Designing a minibinder for ribosomal protein S23

A lone tryptophan marks one edge of this binding site, beside a strip of leucines and isoleucines bordered by charged side chains. The target is 30S ribosomal protein S23 from Bacteroidota, and the binder is an 85-residue minibinder that meets it with two helices and the loop between them. All structures and all shifts in binding described here are computed, not measured.

Target sequence: MKPHRNLKAWGDSISLIKEVYLVTKSFPKEELFGTTSQMRRAALSIPLNIAEGAARTSKKEFVRFLDISIGSIAELDTLLIISFELEFLSNEEFHLLNNKLDLIGKLVYGLKRKLLSE

Starting binder: SEDEERRAEKLILGSLIYMFIQNGGISLKNVLKILSAFVPVYAKKEVEMLKRVIKIAHDKGMSMEEFEKLQRKESKKVMKILKKR

The two are predicted to dock like this:
């Protein structure tokens, strides 16, 4: 187990939530219950499930919560692309969020692989 | 108005968070920890109100409907305080 990586994935995902909230404040108001809410929900789900899984004593349980985070990472990745194509995100905003999400994905996926290899 | 849009955003956040507790298997402890990270995004007073409402609703076993009613009531109190001047 790599507690340092769990803390980093969690911490980086908190930073991601803050950035998603900041950039989505400028989204069209018509999106408040659409793309804005969907992106914010996906972003929140990532660290909540990492923290909950890490609190369990079972590796099987931990992997189950990491799978939820991975699904939310995939959802947020798709929403970033859609938001960029709809011109809700600037090029700079898209690449910032995309890079943060990619790093978080690598940390979460690596942790899952390690847990399954044991 | 922008005030009503900002209020709606906070109500949506509250409902999402309570739904994670009700349906997502997320503990109150981890929810409150995440909400503390929102202080730079939202005013401290607004974050503390949300924490209080979620804790009350969780401790009393409120339904989503009861939670949302409580949250709207408490949000109006905060808005009245901010608009007294």
């Amino acid at each position: 187990m790599k507690p340092h990586r769990n803390l980093k994935a969690w911490g980086d995902s908190i930073s991601l939530i803050k950035e998603v909230y900041l950039v989505t404040k400028s989204f069209p108001k018509e999106e408040l219950f659409g793309t804005t809410s969907q992106m914010r929900r996906a972003a929140l789900s990532i660290p909540l499930n990492i923290a909950e899984g890490a609190a369990r004593t079972s590796k099987k349980e931990f992997v189950r919560f990491l799978d939820i985070s991975i699904g939310s990472i995939a959802e947020l990745d798709t929403l970033l692309i859609i938001s960029f194509e709809l011109e809700f995100l600037s090029n700079e905003e898209f690449h910032l969020l995309n890079n943060k999400l990619d790093l978080i994905g690598k940390l979460v996926y690596g942790l899952k692989r390690k847990l399954l290899s044991e | 108005s922008e005030d009503e849009e900002r209020r709606a955003e906070k109500l949506i956040l509250g409902s999402l968070i309570y739904m994670f507790i009700q349906n997502g298997g997320i503990s109150l402890k981890n929810v409150l920890k995440i909400l503390s990270a929102f202080v730079p995004v939202y005013a401290k007073k607004e974050v503390e109100m949300l924490k209080r409402v979620i804790k009350i609703a969780h401790d009393k076993g409120m339904s989503m409907e009861e939670f949302e009613k409580l949250q709207r009531k408490e949000s109006k109190k905060v808005m009245k305080i901010l608009k007294k001047r």

Each step makes one change to the running best, which at first is the starting binder.

1. Q: Can L13V be regarded as beneficial for engaging the target? A: No, it is predicted to be highly detrimental. Leu13, in the binder's first helix, just reaches target Tyr21 and Leu44. With valine, the binder has no reliable placement on the target. Valine is shorter and branches next to the backbone, which may cost both reach and helix stability. Leu13 stays.

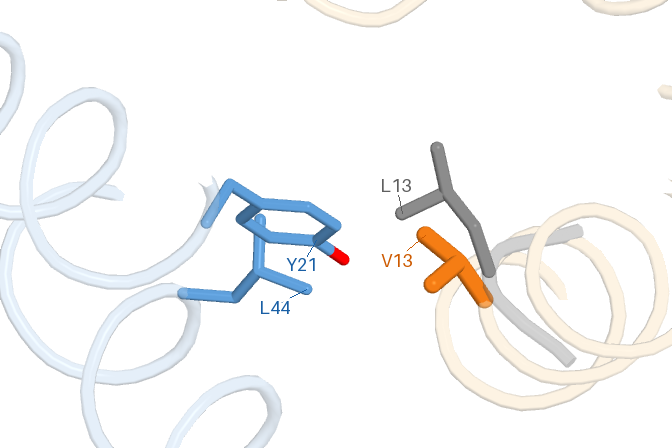
L13V laid onto the earlier design's pose, with the old side chain gray, the new one orange, and target Tyr21 and Leu44 blue. Dashes in these pictures mark polar contacts in a single prediction; the text counts only contacts that most of the models share.

2. Q: Is there any binding benefit from L16H? A: Yes, a large predicted benefit. Leu16, in the binder's first helix, rests against target Arg41, and histidine keeps that contact while adding target Ser37. Meanwhile, binder Leu13 takes over from binder Ile17 against target Leu44. A compact polar ring plausibly suits a serine and an arginine better than leucine does. This variant becomes the running best.

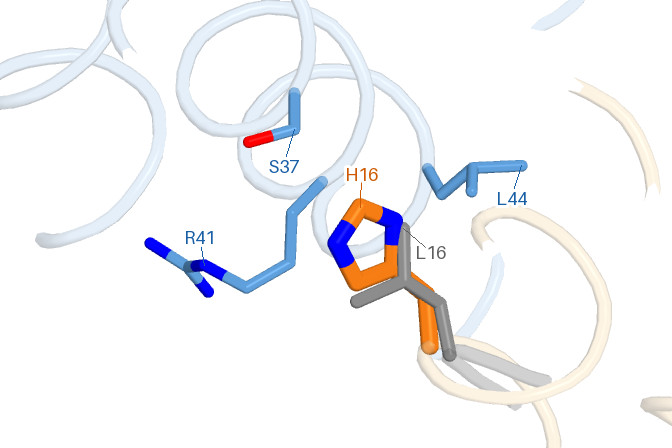
L16H with target Ser37, Arg41 and Leu44.

3. Q: Which binds the target more strongly, the F38L variant or the running best? A: Neither; they look equivalent in the prediction. Phe38, in the binder's second helix, lies against target Ile17, Tyr21 and Leu44. Leucine only grazes the first and last of these, but binder Val41 and Tyr42 now meet target Tyr21, which may make up the loss. Phe38 stays.

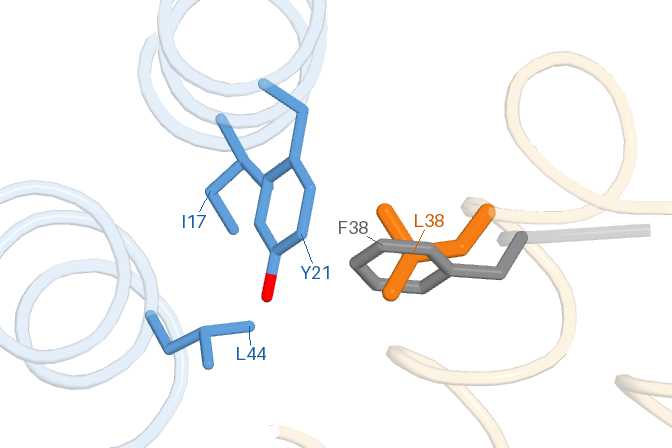
F38L with target Ile17, Tyr21 and Leu44.

4. Q: The claim is that E5K makes a better binder than the running best. Agree or disagree? A: Disagree; predicted binding is about equal. Binder Glu5, early in the first helix, leans on target Lys29, whereas lysine hydrogen-bonds to the backbone of target Lys25. Trading one peripheral contact for another may explain why reversing the charge matters so little. Glu5 stays.

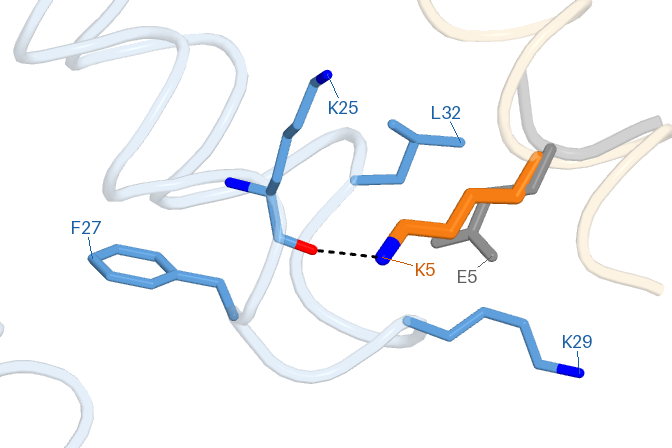
E5K with target Lys25, Phe27, Lys29 and Leu32.

5. Q: Is H16Y expected to increase affinity for the target? A: No; a large decrease is expected. Binder His16 fits against target Ser37 and Arg41, while the tyrosine variant yields no dependable model of the complex. Its longer ring may be too large for the space. His16 is retained.

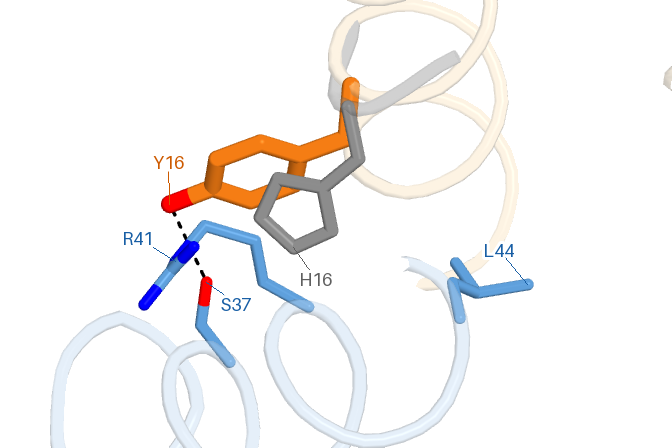
H16Y with target Ser37, Arg41 and Leu44.

6. Q: Could L13F give the binder a tighter hold? A: No, the predicted hold is looser. Binder Leu13 touches target Leu44, and phenylalanine reaches target Tyr21 as well. The contacts alone do not explain the decline, though the rigid ring may fit less comfortably than leucine. The change is dropped.

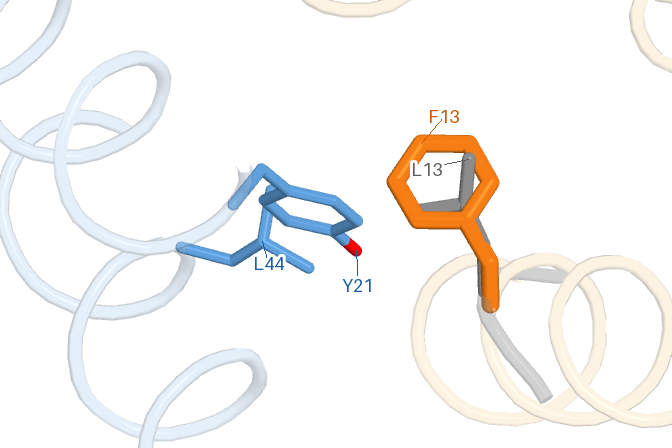
L13F with target Tyr21 and Leu44.

7. Q: Can L13I be counted as helpful for engaging the target? A: No, it is computed to be very harmful. Binder Leu13 sits against target Leu44, but with isoleucine the binding arrangement becomes uncertain. The two side chains are the same size, so shape is the likely cause: isoleucine, like valine, branches beside the backbone. Leu13 remains.

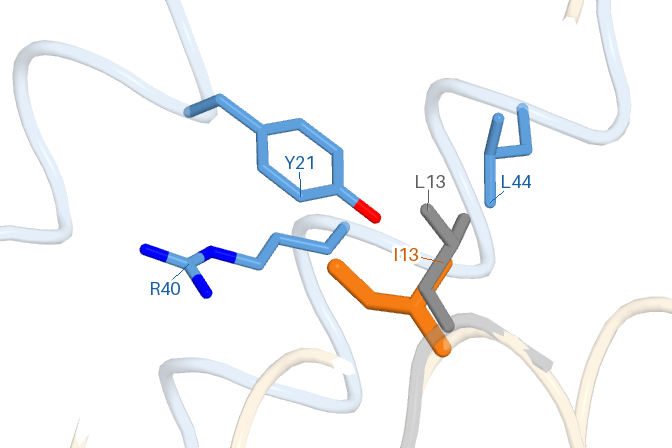
L13I laid onto the earlier design's pose, with target Tyr21, Arg40 and Leu44.

8. Q: Does I17L bring any binding benefit? A: Yes, a predicted benefit. Ile17 of the binder's first helix only brushes target Leu48, whereas leucine settles against target Leu44. Moving the branch one carbon outward probably helps the side chain meet this hydrophobic surface, and leucine also suits helices well. I17L joins L16H in the running best.

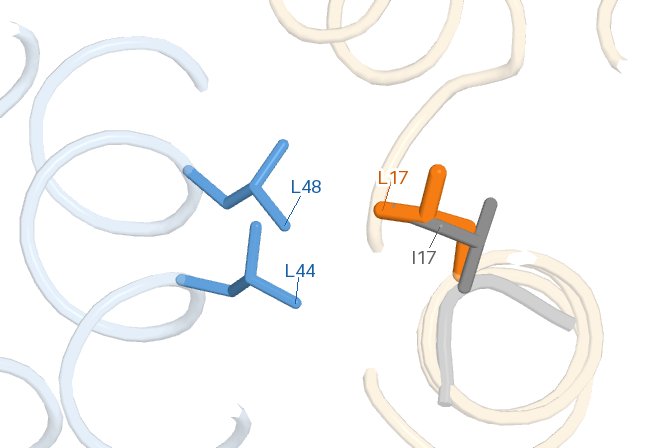
I17L with target Leu44 and Leu48.

9. Q: How does F20S rank against the running best? A: The running best is predicted to bind far more strongly. Phe20, in the binder's first helix, spans target Arg41, Leu44, Ser45 and Leu48. Serine keeps only a faint contact with target Leu48, and binder Leu17 also loses target Leu44. A small polar side chain presumably leaves this largely nonpolar patch uncovered. Phe20 stays.

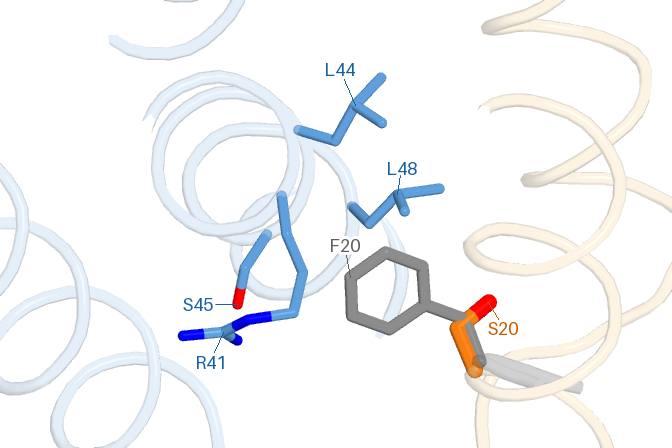
F20S with target Arg41, Leu44, Ser45 and Leu48.

10. Q: Suppose H16W is said to improve binding. Agree or disagree? A: Disagree; it is modelled to bind far worse. Like histidine, tryptophan at binder position 16 lies against target Arg41, and it turns the contact with target Ser37 into a hydrogen bond. These contacts do not account for the loss, but together with the tyrosine result it suggests a size limit. His16 is kept.

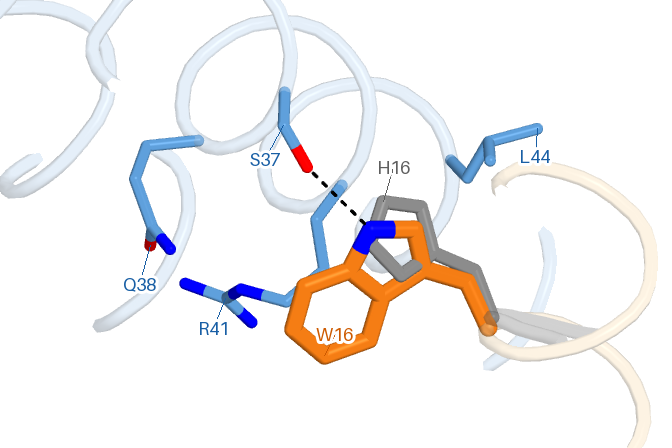
H16W with target Ser37, Gln38, Arg41 and Leu44.

11. Q: Is A37P expected to raise affinity? A: No; it is expected to stay about the same. Ala37, in the binder's second helix, skims target Ile14 and Lys18, and proline meets both more fully. Binder Ile34 also gains target Ile14 and Ile17. However, binder Glu9 loses a salt bridge to target Lys25, and binder Leu17 leaves target Leu44. Gains and losses may cancel, and Ala37 stays.

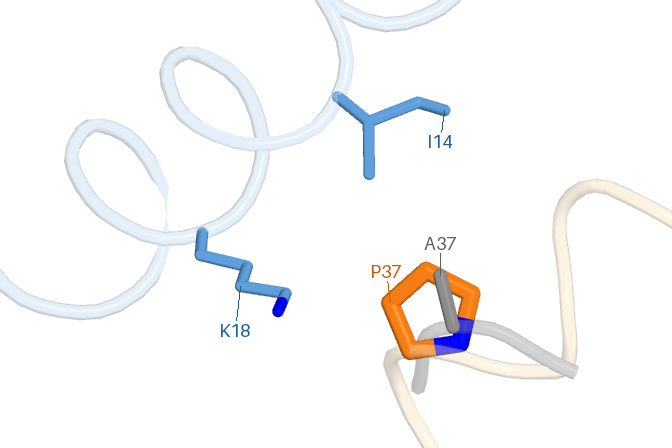
A37P with target Ile14 and Lys18.

12. Q: Could F20I tighten the binder's hold? A: No, a much looser hold is predicted. Binder Phe20 covers target Arg41, Leu44, Ser45 and Leu48, while the isoleucine variant cannot be placed with any assurance. Hydrophobicity alone seems insufficient here, and the breadth of the ring probably matters. The change is dropped.

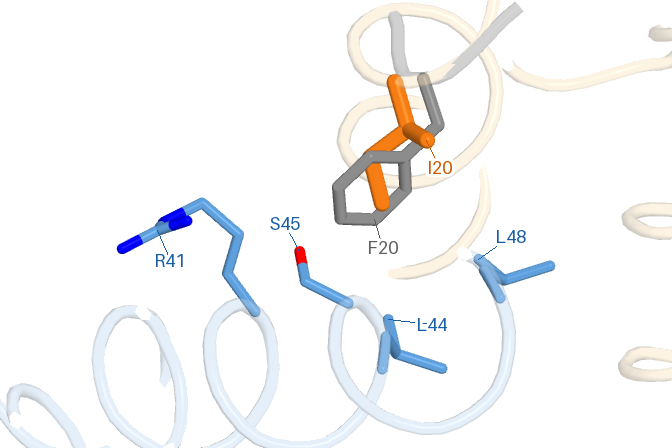
F20I with target Arg41, Leu44, Ser45 and Leu48.

13. Q: With Leu17 now in the binder, can E5K be regarded as beneficial? A: No, it is predicted to be inconsequential. Binder position 5 again exchanges its contact with target Lys29 for a hydrogen bond to the backbone of target Lys25. Binder Glu9 loses its salt bridge to that same Lys25, with no evident net cost. Glu5 remains.

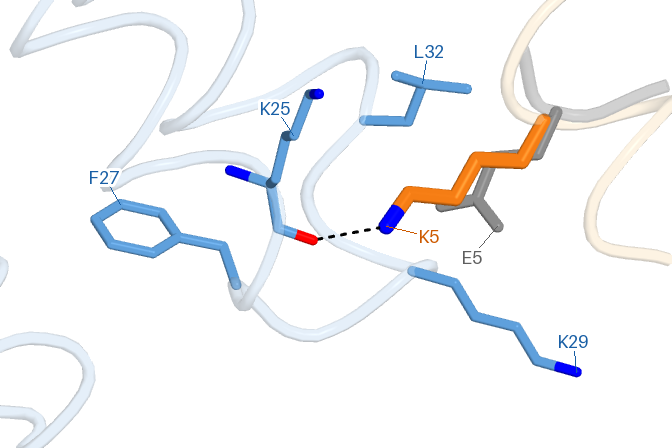
E5K with target Lys25, Phe27, Lys29 and Leu32.

14. Q: Is there any binding benefit from V31K? A: None; it is a severe predicted liability. Val31, in the binder's second helix, makes only glancing contact with target Leu48, yet lysine leaves no trustworthy binding arrangement. A long charged side chain may disturb the nonpolar interface or the packing of the binder's own helices. Val31 stays.

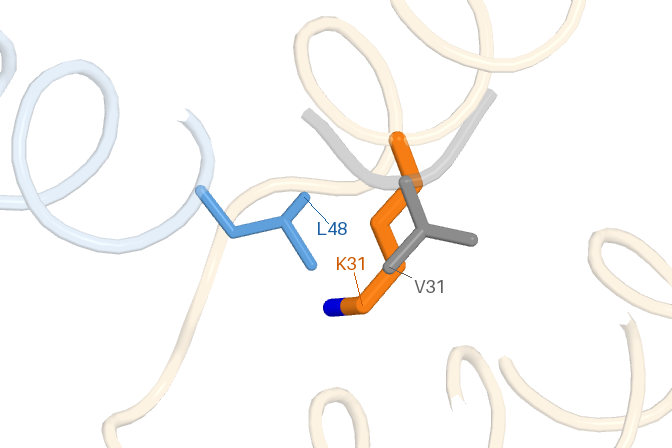
V31K with target Leu48.

15. Q: Which binds more strongly, the K33E variant or the running best? A: The variant appears stronger in the prediction. Lys33, in the binder's second helix, lies along target Trp10. Glutamate keeps that contact, touches and hydrogen-bonds to target His4, and forms a salt bridge with target Arg5. A negative charge probably complements this basic end of the target, where lysine could be repelled. K33E is carried into the running best.

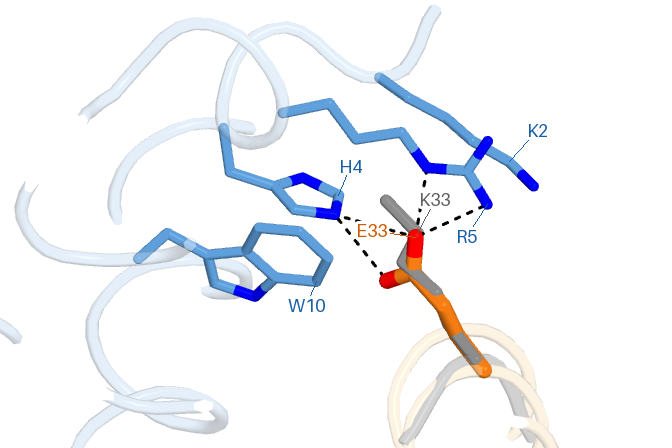
K33E with target Lys2, His4, Arg5 and Trp10.

16. Q: The claim is that I34V improves on the running best. Agree or disagree? A: Disagree; computed binding is about equal. Ile34, in the binder's second helix, contacts target Pro47 and Leu48, and the shorter valine keeps only the leucine. The proline contact therefore seems to contribute little. Ile34 stays.

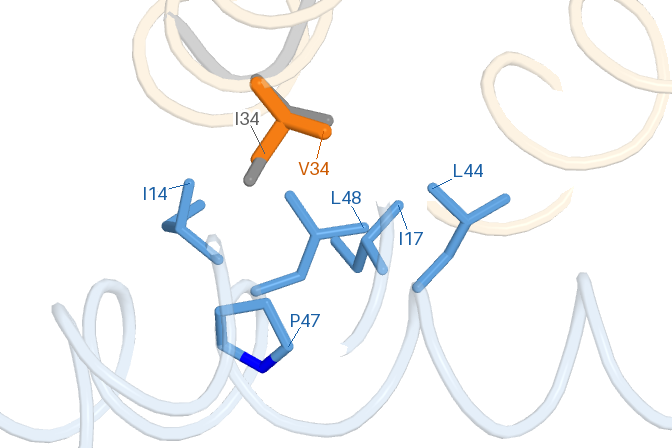
I34V with target Ile14, Ile17, Leu44, Pro47 and Leu48.

17. Q: Should N30V be expected to increase affinity? A: No; no real difference is expected. Asn30, in the binder's second helix, touches target Ala51 and hydrogen-bonds to target Glu52. Valine gives up that bond but meets target Leu48 as well as Ala51. Binder Gly25 gains a backbone hydrogen bond to target Arg56, and binder Glu33 nestles against target Arg5. These additions may offset the lost bond. Asn30 is retained.

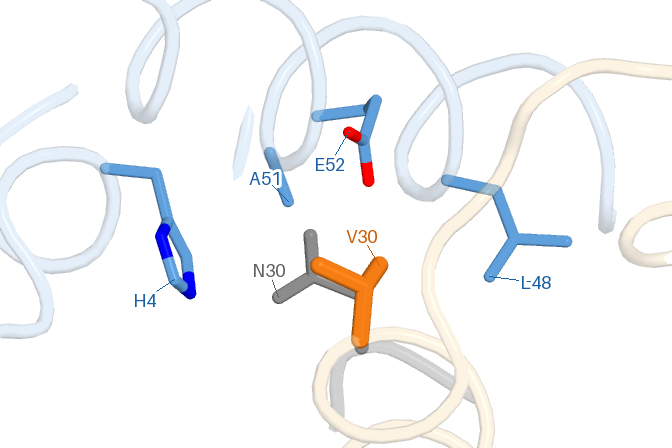
N30V with target His4, Leu48, Ala51 and Glu52.

18. Q: Could I12V give a tighter hold on the target? A: No, the modelled hold stays similar. Ile12, in the binder's first helix, meets target Leu32 and Phe33, while valine reaches only the latter. Elsewhere, binder Lys29 gains a hydrogen bond to the backbone of target Met1. A small trim appears tolerable here, but Ile12 stays.

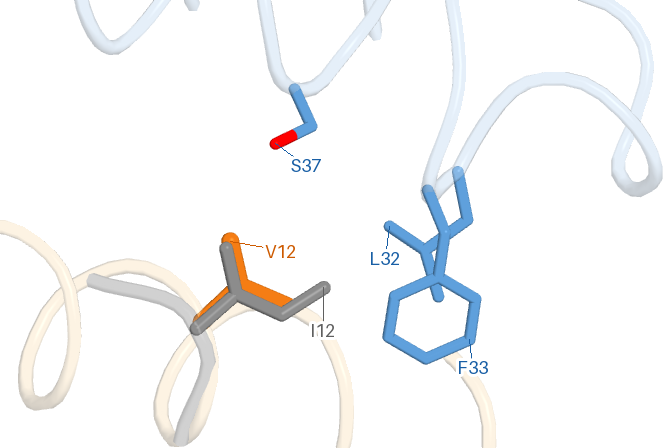
I12V with target Leu32, Phe33 and Ser37.

19. Q: With Glu33 now in the binder, can F20I be regarded as beneficial? A: No, it is predicted to be highly detrimental. Of the ring's target partners, Arg41, Leu44, Ser45 and Leu48, isoleucine retains only Leu48. Binder His16 gains a hydrogen bond to target Ser37, which apparently cannot replace so much packing. Phe20 is kept.

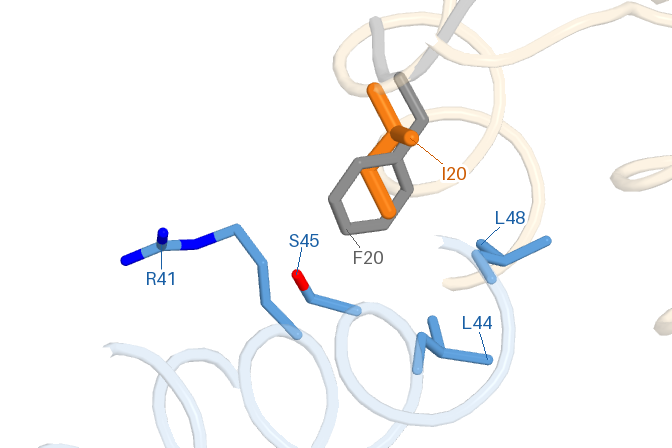
F20I with target Arg41, Leu44, Ser45 and Leu48.

The best design overall is L16H+I17L+K33E. It is predicted to bind far better than the starting binder, and its interface is modelled with confidence.

Final binder: SEDEERRAEKLILGSHLYMFIQNGGISLKNVLEILSAFVPVYAKKEVEMLKRVIKIAHDKGMSMEEFEKLQRKESKKVMKILKKR

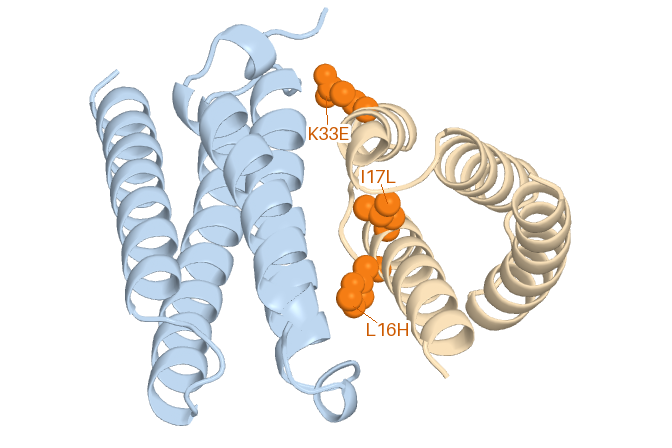
The whole final complex, with the target pale blue, the binder pale orange, and the side chains changed by L16H+I17L+K33E as orange spheres.

What does this target want from a binder? The predictions favor well-shaped hydrophobic cover for target Leu44 and Leu48. On the binder, that means a broad phenylalanine ring at position 20 and leucines at 13 and 17. Beside this core they favor polar partners: a compact histidine at binder position 16 for target Ser37 and Arg41, and a glutamate at binder position 33 for target His4, Arg5 and Trp10.

The final model also has a salt bridge from binder Glu9 to target Arg40, and contacts from binder loop residues Ile26 and Ser27 to target Glu52, although no step tests them. Binder positions 5, 12, 30, 34, 37 and 38 each accept the one alternative tried, without predicted gain. The predictions argue against serine or isoleucine at binder position 20, tyrosine or tryptophan at 16, valine, isoleucine or phenylalanine at 13, and lysine at 31.